# Fitting a nanobody to a Selenomonadaceae mRNA interferase

This site on an mRNA interferase from Selenomonadaceae posed a mixed chemical problem. Its strands exposed nonpolar side chains, while the neighboring loops carried lysines and other polar groups. A binder had to cover the former while compensating the latter for any water it displaced.

Target sequence: MKQGDIILVNFNPVSGHEQGNFRPALIIDRDDVPLPSNLHIVIPITTKTKNYPLELPLPKTMKTKGFALPFQIRVLDVISRKASVVEHAPKDFVEQCCNITSQLIKA

Starting nanobody (VHH) sequence: QLQLVESGGGLVQAGGSMRLSCAASGSISNYQMGWHRQAPGKQRELVAAIYLDKTILDDSVKGRFTISRDNTKNTVYLQMNSLKVEDTAVYYCARTDFSSDDDYYYWGQGTQVTVSS

Modelled complex:
Amino acid sequence: MKQGDIILVNFNPVSGHEQGNFRPALIIDRDDVPLPSNLHIVIPITTKTKNYPLELPLPKTMKTKGFALPFQIRVLDVISRKASVVEHAPKDFVEQCCNITSQLIKA
Amino acid sequence: QLQLVESGGGLVQAGGSMRLSCAASGSISNYQMGWHRQAPGKQRELVAAIYLDKTILDDSVKGRFTISRDNTKNTVYLQMNSLKVEDTAVYYCARTDFSSDDDYYYWGQGTQVTVSS
Repeated sequence: MKQGDIILVNFNPVSGHEQGNFRPALIIDRDDVPLPSNLHIVIPITTKTKNYPLELPLPKTMKTKGFALPFQIRVLDVISRKASVVEHAPKDFVEQCCNITSQLIKA
Repeated sequence: QLQLVESGGGLVQAGGSMRLSCAASGSISNYQMGWHRQAPGKQRELVAAIYLDKTILDDSVKGRFTISRDNTKNTVYLQMNSLKVEDTAVYYCARTDFSSDDDYYYWGQGTQVTVSS
């Protein structure tokens, strides 16, 4: 799994037997930065807008539809959460997400 | 708002096959669609889900059940083969709208599947 991959990943593995909480997310961590285990930094993708200022619409050319949420960063073990790659996002969109995320956490 | 109507349930003997259909009153193409089931006295559990070209199956039904969709007809299917008595349940179709907080679910009314020995 690489930066720019859209993955379908289980966001809620803490419950018992009936885990159906898979949802799309964009991998944003750099390919050349080793994270421990199988961790990736992701931002979720939604289909319902709440008109938050930093909701980023996905490019129309993608199979995945909706909005990326750069302000809702998660760090997930993508192997234990049974992630699978759906598609790869355009480089320009990935850079836009990364730029916003970096500005939000910049000191 | 969105309506989901399940059909195809009924009585079937163990080892038999059955196909459930779920007709949606709106688009399903960009959403996770799924089948959940609830047996008497048990919690509702996910059986199968489909998002774009990816499918998820509960371990108890792998190799026996197949989920598919026809986006032009806004219809989701569950093909159930090699049915067992423990598959007896009310089966619910669901659409999941992903949200910034908790995911939002639209549910159908359910269809009874009864597997007799």

Every structure and binding effect here was a computational prediction, not a measurement. Each step edited the template, meaning the best design so far, and was compared with it. Residues are numbered sequentially along each chain, not by an antibody convention. All edits were in the nanobody, whose binding loops are CDR1, CDR2 and CDR3.

## Step 1: p.Phe98Glu

The CDR3 edit p.Phe98Glu ranked worse than the template. Phe98 had rested against target Arg23, Pro24 and Thr46, while its backbone hydrogen-bonded to target Thr47 and Lys48. The glutamate variant could not be placed reliably. Burying a charge in this close-fitting spot may have been costly.

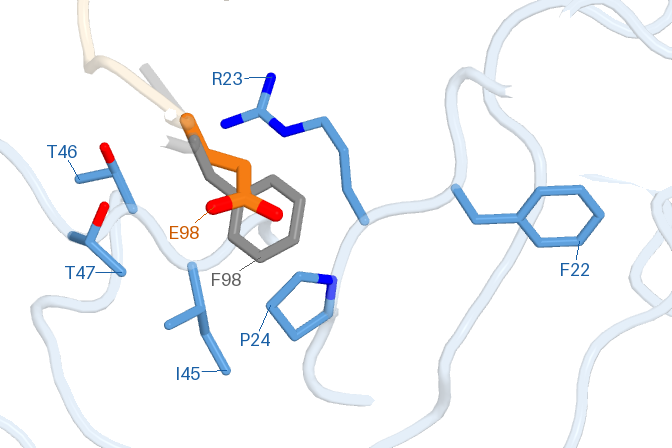
The p.Phe98Glu edit, with the old side chain in gray, the new one in orange, and target residues including Arg23, Pro24 and Thr46 in blue. Dashes in these pictures mark polar contacts in a single prediction; the discussion ignores those that don't recur across predictions.

## Step 2: p.Tyr51Val

In CDR2, p.Tyr51Val was predicted to impair binding. The tyrosine had lain against target Leu8 and Pro24 on the strands, and no dependable binding geometry emerged without it. Valine, although nonpolar, was probably too short to cover the same surface.

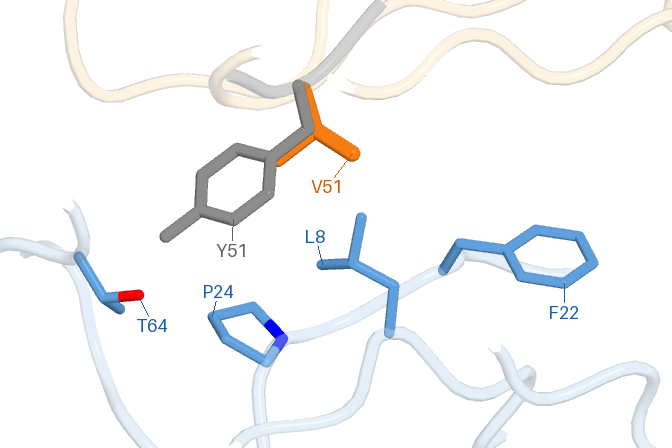
The p.Tyr51Val edit beside target Leu8, Phe22, Pro24 and Thr64.

## Step 3: p.Asn30Asp

With p.Asn30Asp in CDR1, predicted binding was far stronger, and this variant became the template. Both asparagine and aspartate sat against target Lys65. Because the two have nearly the same shape, attraction between the new negative charge and the lysine was a plausible cause, although no salt bridge was modelled.

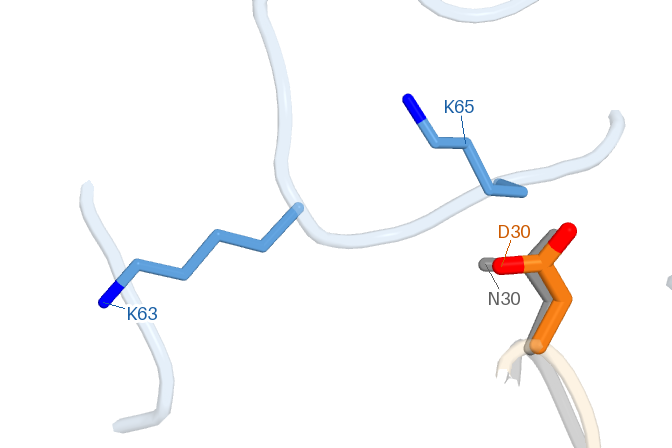
The p.Asn30Asp edit near target Lys63 and Lys65.

## Step 4: p.Asp30Glu

Lengthening that side chain with p.Asp30Glu left the ranking about level, so Asp30 stayed. Glutamate touched target Lys65 just as aspartate had. Together with step 3, this suggested that charge mattered more than reach at this position.

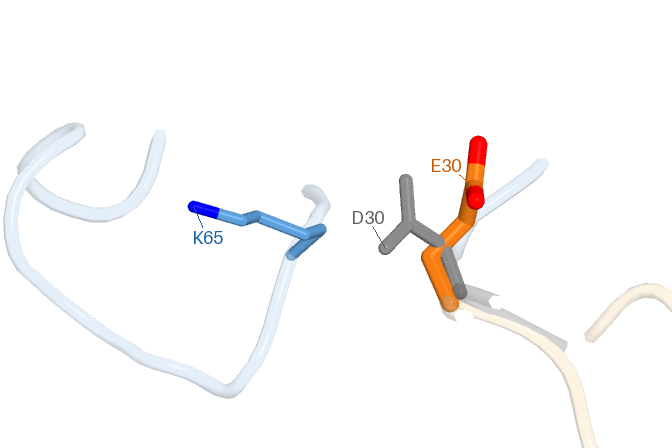
The p.Asp30Glu edit next to target Lys65.

## Step 5: p.Ser99Asp and p.Ser100Leu

The CDR3 pair p.Ser99Asp and p.Ser100Leu made little difference to predicted binding and was not kept. Asp99 retained the backbone hydrogen bond to target Arg23 and added a salt bridge to target Lys50. Leu100 traded a backbone hydrogen bond to target Gln72 for packing against target Tyr52, Leu69 and Gln72.

Meanwhile, binder Asp101 lost its own bridge to that lysine, and binder Asp97 and Phe98 lost contacts with target Lys48. The gains and losses may have cancelled.

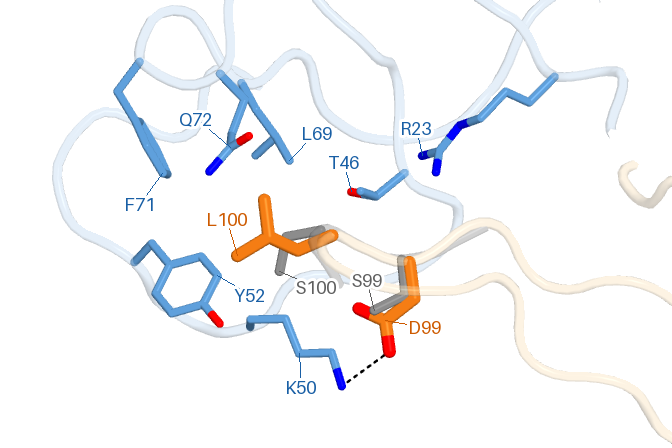
The p.Ser99Asp and p.Ser100Leu edits among target Arg23, Lys50, Tyr52, Leu69 and Gln72.

## Step 6: p.Leu52Gln

The CDR2 edit p.Leu52Gln performed about as well as the template in silico, and leucine was retained. Leucine had touched target Lys63 and Thr64, whereas glutamine hydrogen-bonded to Thr64 and leaned on target Val86. This partly polar patch seemed to accept either chemistry.

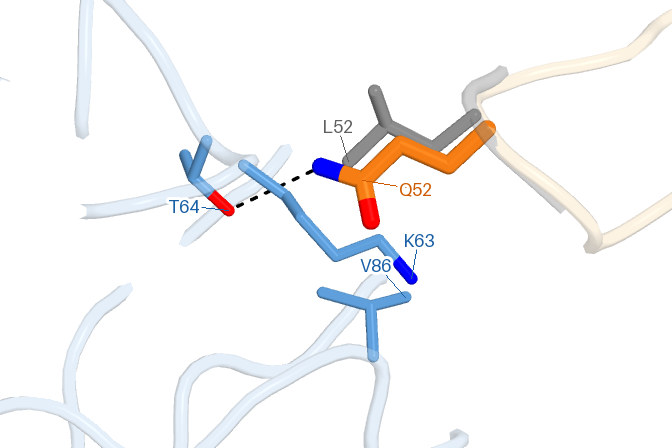
The p.Leu52Gln edit with target Lys63, Thr64 and Val86.

## Step 7: p.Tyr31His and p.Asp97Leu

Combining p.Tyr31His in CDR1 with p.Asp97Leu in CDR3 made predicted binding far weaker. Tyr31 had contacted target Thr47, and Asp97 had lain against target Lys48. The variant's position on the target was uncertain. Either the smaller ring or the loss of an acid beside a lysine could have been responsible, as could both.

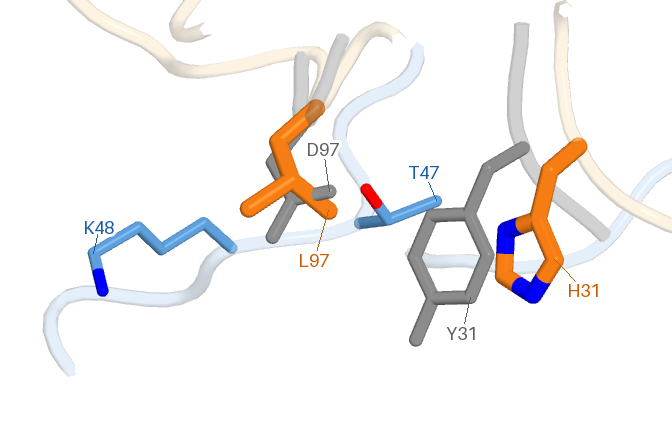
The p.Tyr31His and p.Asp97Leu edits near target Thr47 and Lys48.

## Step 8: p.Asp97Lys

The charge reversal p.Asp97Lys ranked far worse. It put a positive side chain where aspartate had met target Lys48, and no trustworthy complex was obtained. Repulsion was a reasonable inference. Position 97 was thus sensitive on its own, though the role of binder Tyr31 remained unresolved.

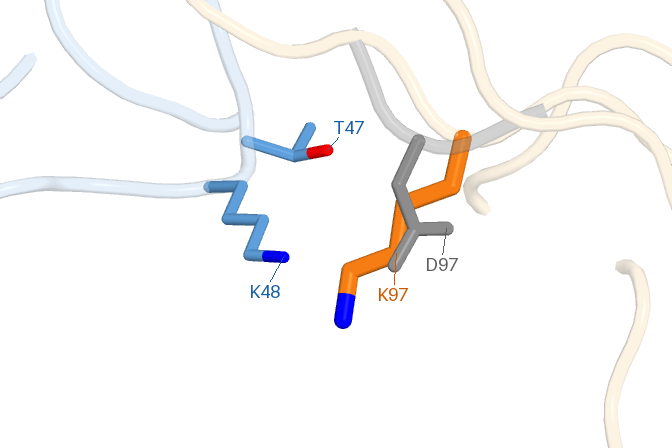
The p.Asp97Lys edit beside target Thr47 and Lys48.

## Step 9: p.Lys54Ala

Trimming a CDR2 side chain with p.Lys54Ala was expected to hurt binding severely. Lys54 had hydrogen-bonded to the backbone of target Val85 and rested on target Val86. The variant had no well-defined placement, perhaps because alanine offered neither a long hydrocarbon stem nor a hydrogen-bonding tip.

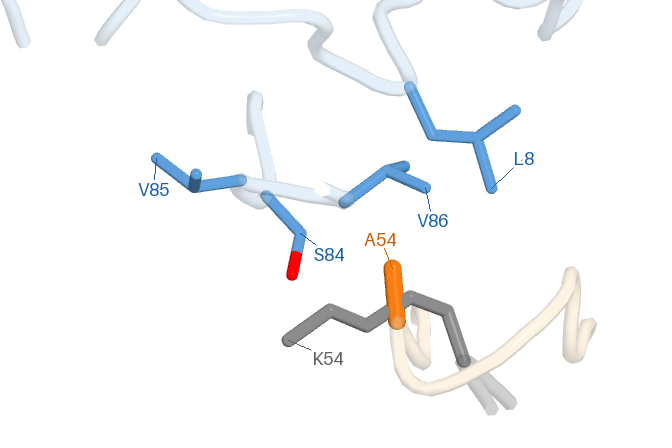
The p.Lys54Ala edit near target Ser84, Val85 and Val86.

## Step 10: p.Phe98Ser and p.Ser99Asp

Together, the CDR3 edits p.Phe98Ser and p.Ser99Asp outperformed the template by a wide margin in silico, and both were carried forward. Ser98 gave up the ring's contacts with target Arg23 and Pro24, but kept the backbone bonds to target Thr47 and Lys48 and added a side-chain hydrogen bond to the Thr47 backbone. Asp99 lost the backbone bond to target Arg23 and settled against target Lys48 and Lys50. In the framework, binder Asp59 gained a salt bridge to target Lys82.

The smaller residue may have let the loop seat its new acid near the lysines. Neither edit was made alone, however, and Asp99 had brought no net gain with a different partner in step 5.

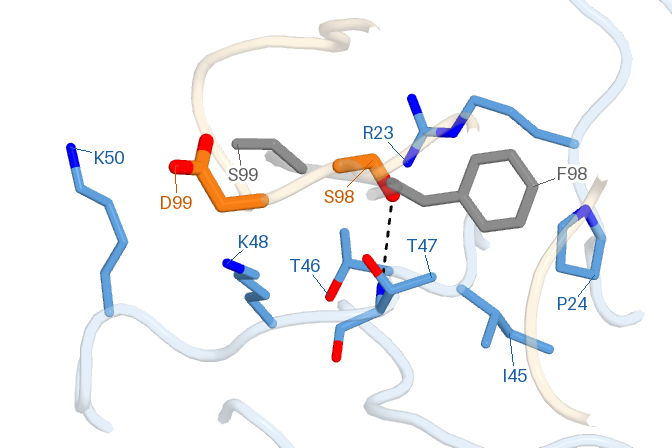
The p.Phe98Ser and p.Ser99Asp edits among target Arg23, Thr46, Thr47, Lys48 and Lys50.

## Step 11: p.Asp99Gln

After p.Asp99Gln, the design ranked far worse. Glutamine still touched target Lys48 and Lys50 and even restored the backbone bond to target Arg23, while binder Ser100 lost contact with target Tyr52. Removing a negative charge beside the lysines probably cost more than the restored bond returned.

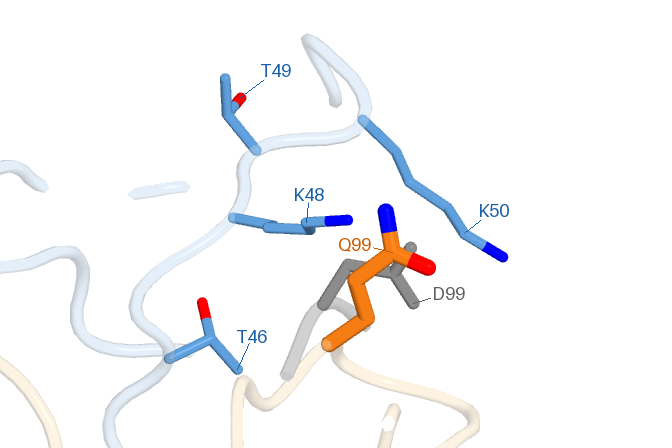
The p.Asp99Gln edit beside target Lys48 and Lys50.

## Step 12: p.Lys54Arg

The CDR2 edit p.Lys54Arg was predicted to impair binding sharply. Arginine preserved the positive charge, the hydrogen bond to the target Val85 backbone and the contact with target Val86, so the contacts did not explain the result. Taken with step 9, it suggested a specific preference for lysine.

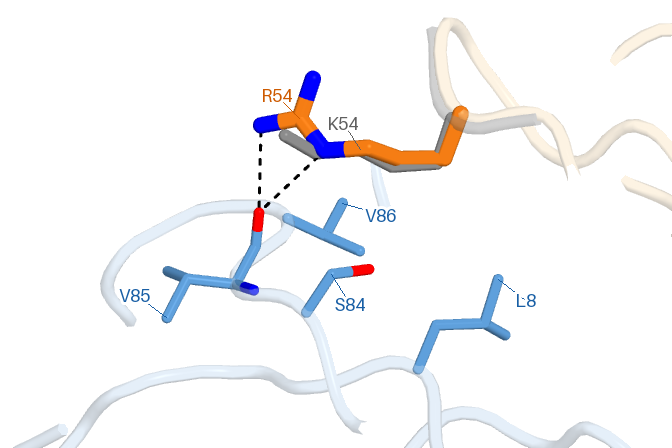
The p.Lys54Arg edit with target Leu8, Ser84, Val85 and Val86.

## Step 13: p.Asp101Glu

In CDR3, p.Asp101Glu left predicted binding essentially unchanged and was not adopted. Both acids lay against target Lys50 and formed a salt bridge with it. Glutamate also hydrogen-bonded to target Tyr52, but that bond may merely have replaced one to water.

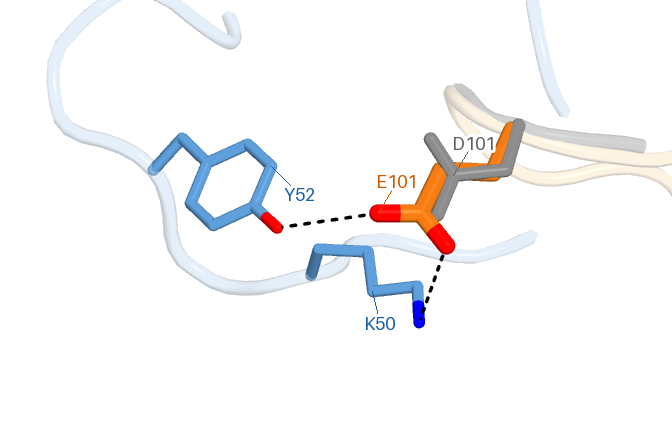
The p.Asp101Glu edit near target Lys50 and Tyr52.

## Step 14: p.Gln32Leu

The CDR1 edit p.Gln32Leu ranked better and joined the template. Glutamine had touched target Phe22, whereas leucine reached both Phe22 and Leu8 of the target. Binder Ser100 also gained a contact with target Leu69. A hydrocarbon side chain likely suited the nonpolar strand surface better than an amide did.

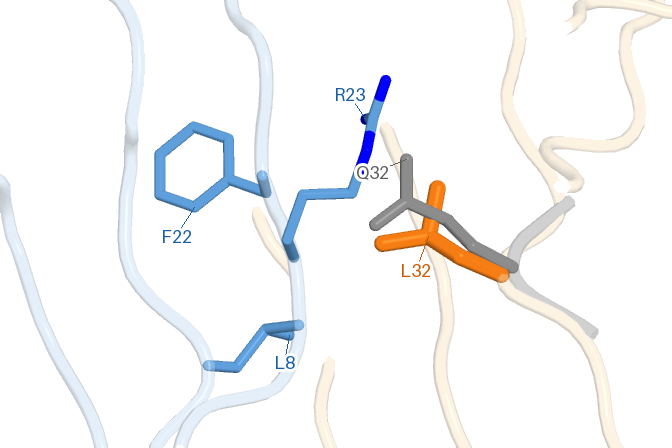
The p.Gln32Leu edit beside target Leu8, Phe22 and Arg23.

## Step 15: p.Ile28Val and p.Ser98Trp

The variant carrying p.Ile28Val in CDR1 and p.Ser98Trp in CDR3 underperformed in silico. Position 28 made no lasting target contact with either residue. Tryptophan spread over target Phe22, Arg23, Pro24 and Thr47, and its side chain hydrogen-bonded to the Phe22 backbone, whereas serine's had bonded to that of Thr47.

Despite other gains, binder Asp59 lost its bridge to target Lys82, and binder Asp99 left target Lys48. The bulky ring may have shifted the nanobody, though an effect of Val28 could not be excluded.

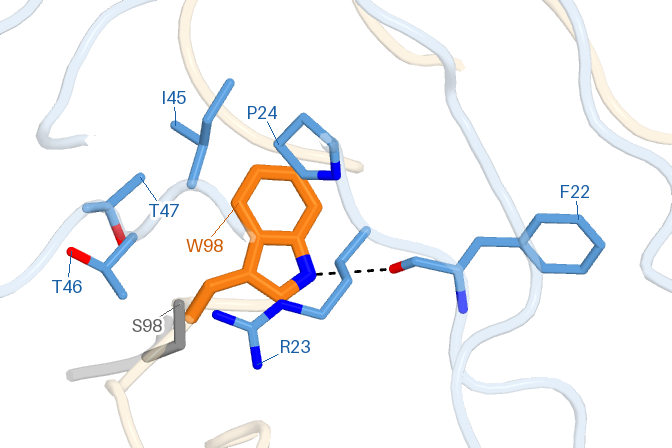
The p.Ser98Trp edit among target Phe22, Arg23, Pro24 and Thr47.

## Step 16: p.Tyr106Lys

With p.Tyr106Lys in CDR3, predicted binding was much weaker. Tyrosine had hydrogen-bonded to target Lys48, and the variant yielded no convincing arrangement on the target. The edit plausibly replaced a bonding partner for that lysine with a repelling charge.

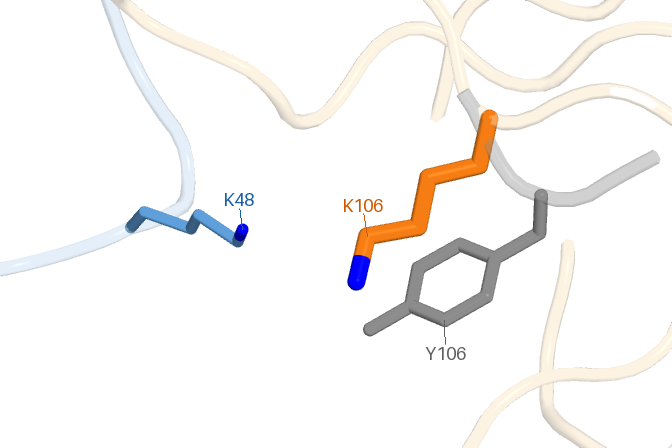
The p.Tyr106Lys edit next to target Lys48.

## Step 17: p.Asp58Gly and p.Asp99Glu

Pairing p.Asp58Gly in CDR2 with p.Asp99Glu in CDR3 ranked far worse. Position 58 had no persistent target contact before or after, and Glu99 still touched target Lys48 and Lys50. However, binder Tyr106 lost its bond to target Lys48, and binder Ser100 parted from target Leu69. The longer acid may have disturbed CDR3, or glycine may have loosened CDR2; this step could not separate the two.

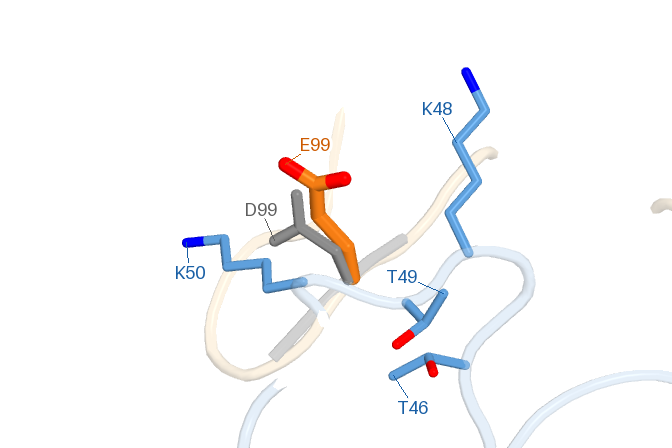
The p.Asp99Glu edit near target Lys48 and Lys50.

## Step 18: p.Ser100Lys

The CDR3 edit p.Ser100Lys was expected neither to help nor to hurt appreciably, so serine remained. Lysine kept the backbone bond to target Gln72 and the contact with target Tyr52, while exchanging target Leu69 for Lys50 and Phe71. Binder Asp99 gained a salt bridge to target Lys50, perhaps offset by binder Arg95 approaching the like-charged target Lys48.

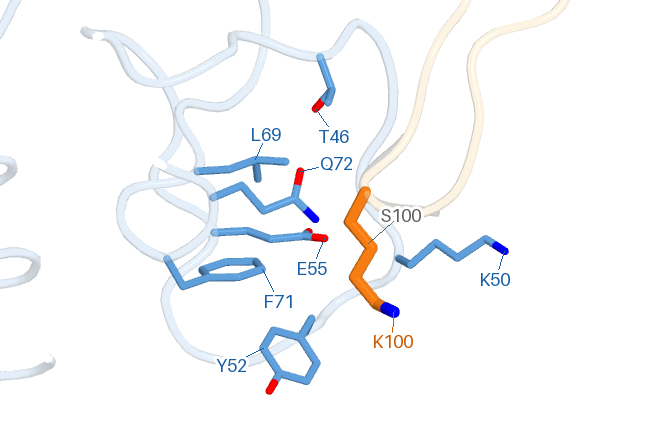
The p.Ser100Lys edit among target Lys50, Tyr52, Leu69, Phe71 and Gln72.

## The resulting design

The best design overall was the template from step 14. It carried p.Asn30Asp, p.Gln32Leu, p.Phe98Ser and p.Ser99Asp, ranked far better than the start, and had a confidently predicted interface.

Final nanobody sequence: QLQLVESGGGLVQAGGSMRLSCAASGSISDYLMGWHRQAPGKQRELVAAIYLDKTILDDSVKGRFTISRDNTKNTVYLQMNSLKVEDTAVYYCARTDSDSDDDYYYWGQGTQVTVSS

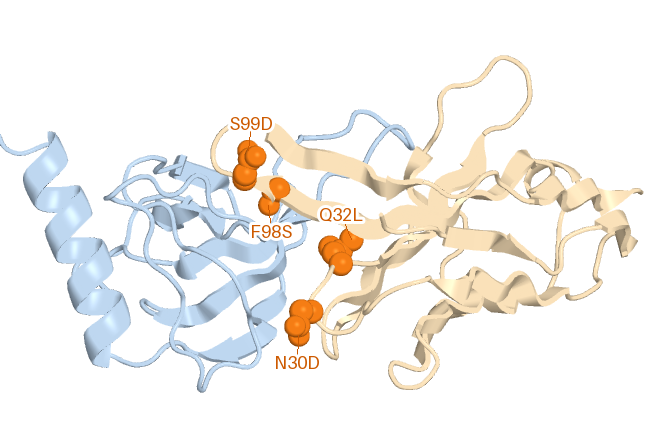
The whole final complex, with the target in pale blue, the binder in pale orange, and side chains that differ from the start as orange spheres.

## What the predictions favored against this target

The predictions favored acidic side chains facing the target's lysines. Binder position 30 accepted either acid beside target Lys65, as did position 101 beside target Lys50. Around target Lys48, the preferred binder residues were Asp97, Asp99 and the hydrogen-bonding Tyr106. Alongside Asp99, a small serine was favored at position 98, where the binder's backbone paired with the target's.

On the strands, the predictions favored nonpolar coverage: binder Leu32 over target Leu8 and Phe22, and binder Tyr51 over target Leu8 and Pro24. Binder Lys54, bonded to the target Val85 backbone, ranked far above both alanine and arginine. Binder positions 52 and 100 tolerated the alternatives tried.

The changes to avoid, by these predictions, were lysine at binder position 97 or 106, glutamate at 98, a small side chain at 51, and loss of the charge at 99. Extra contacts alone were a poor guide, since several variants gained them without ranking better.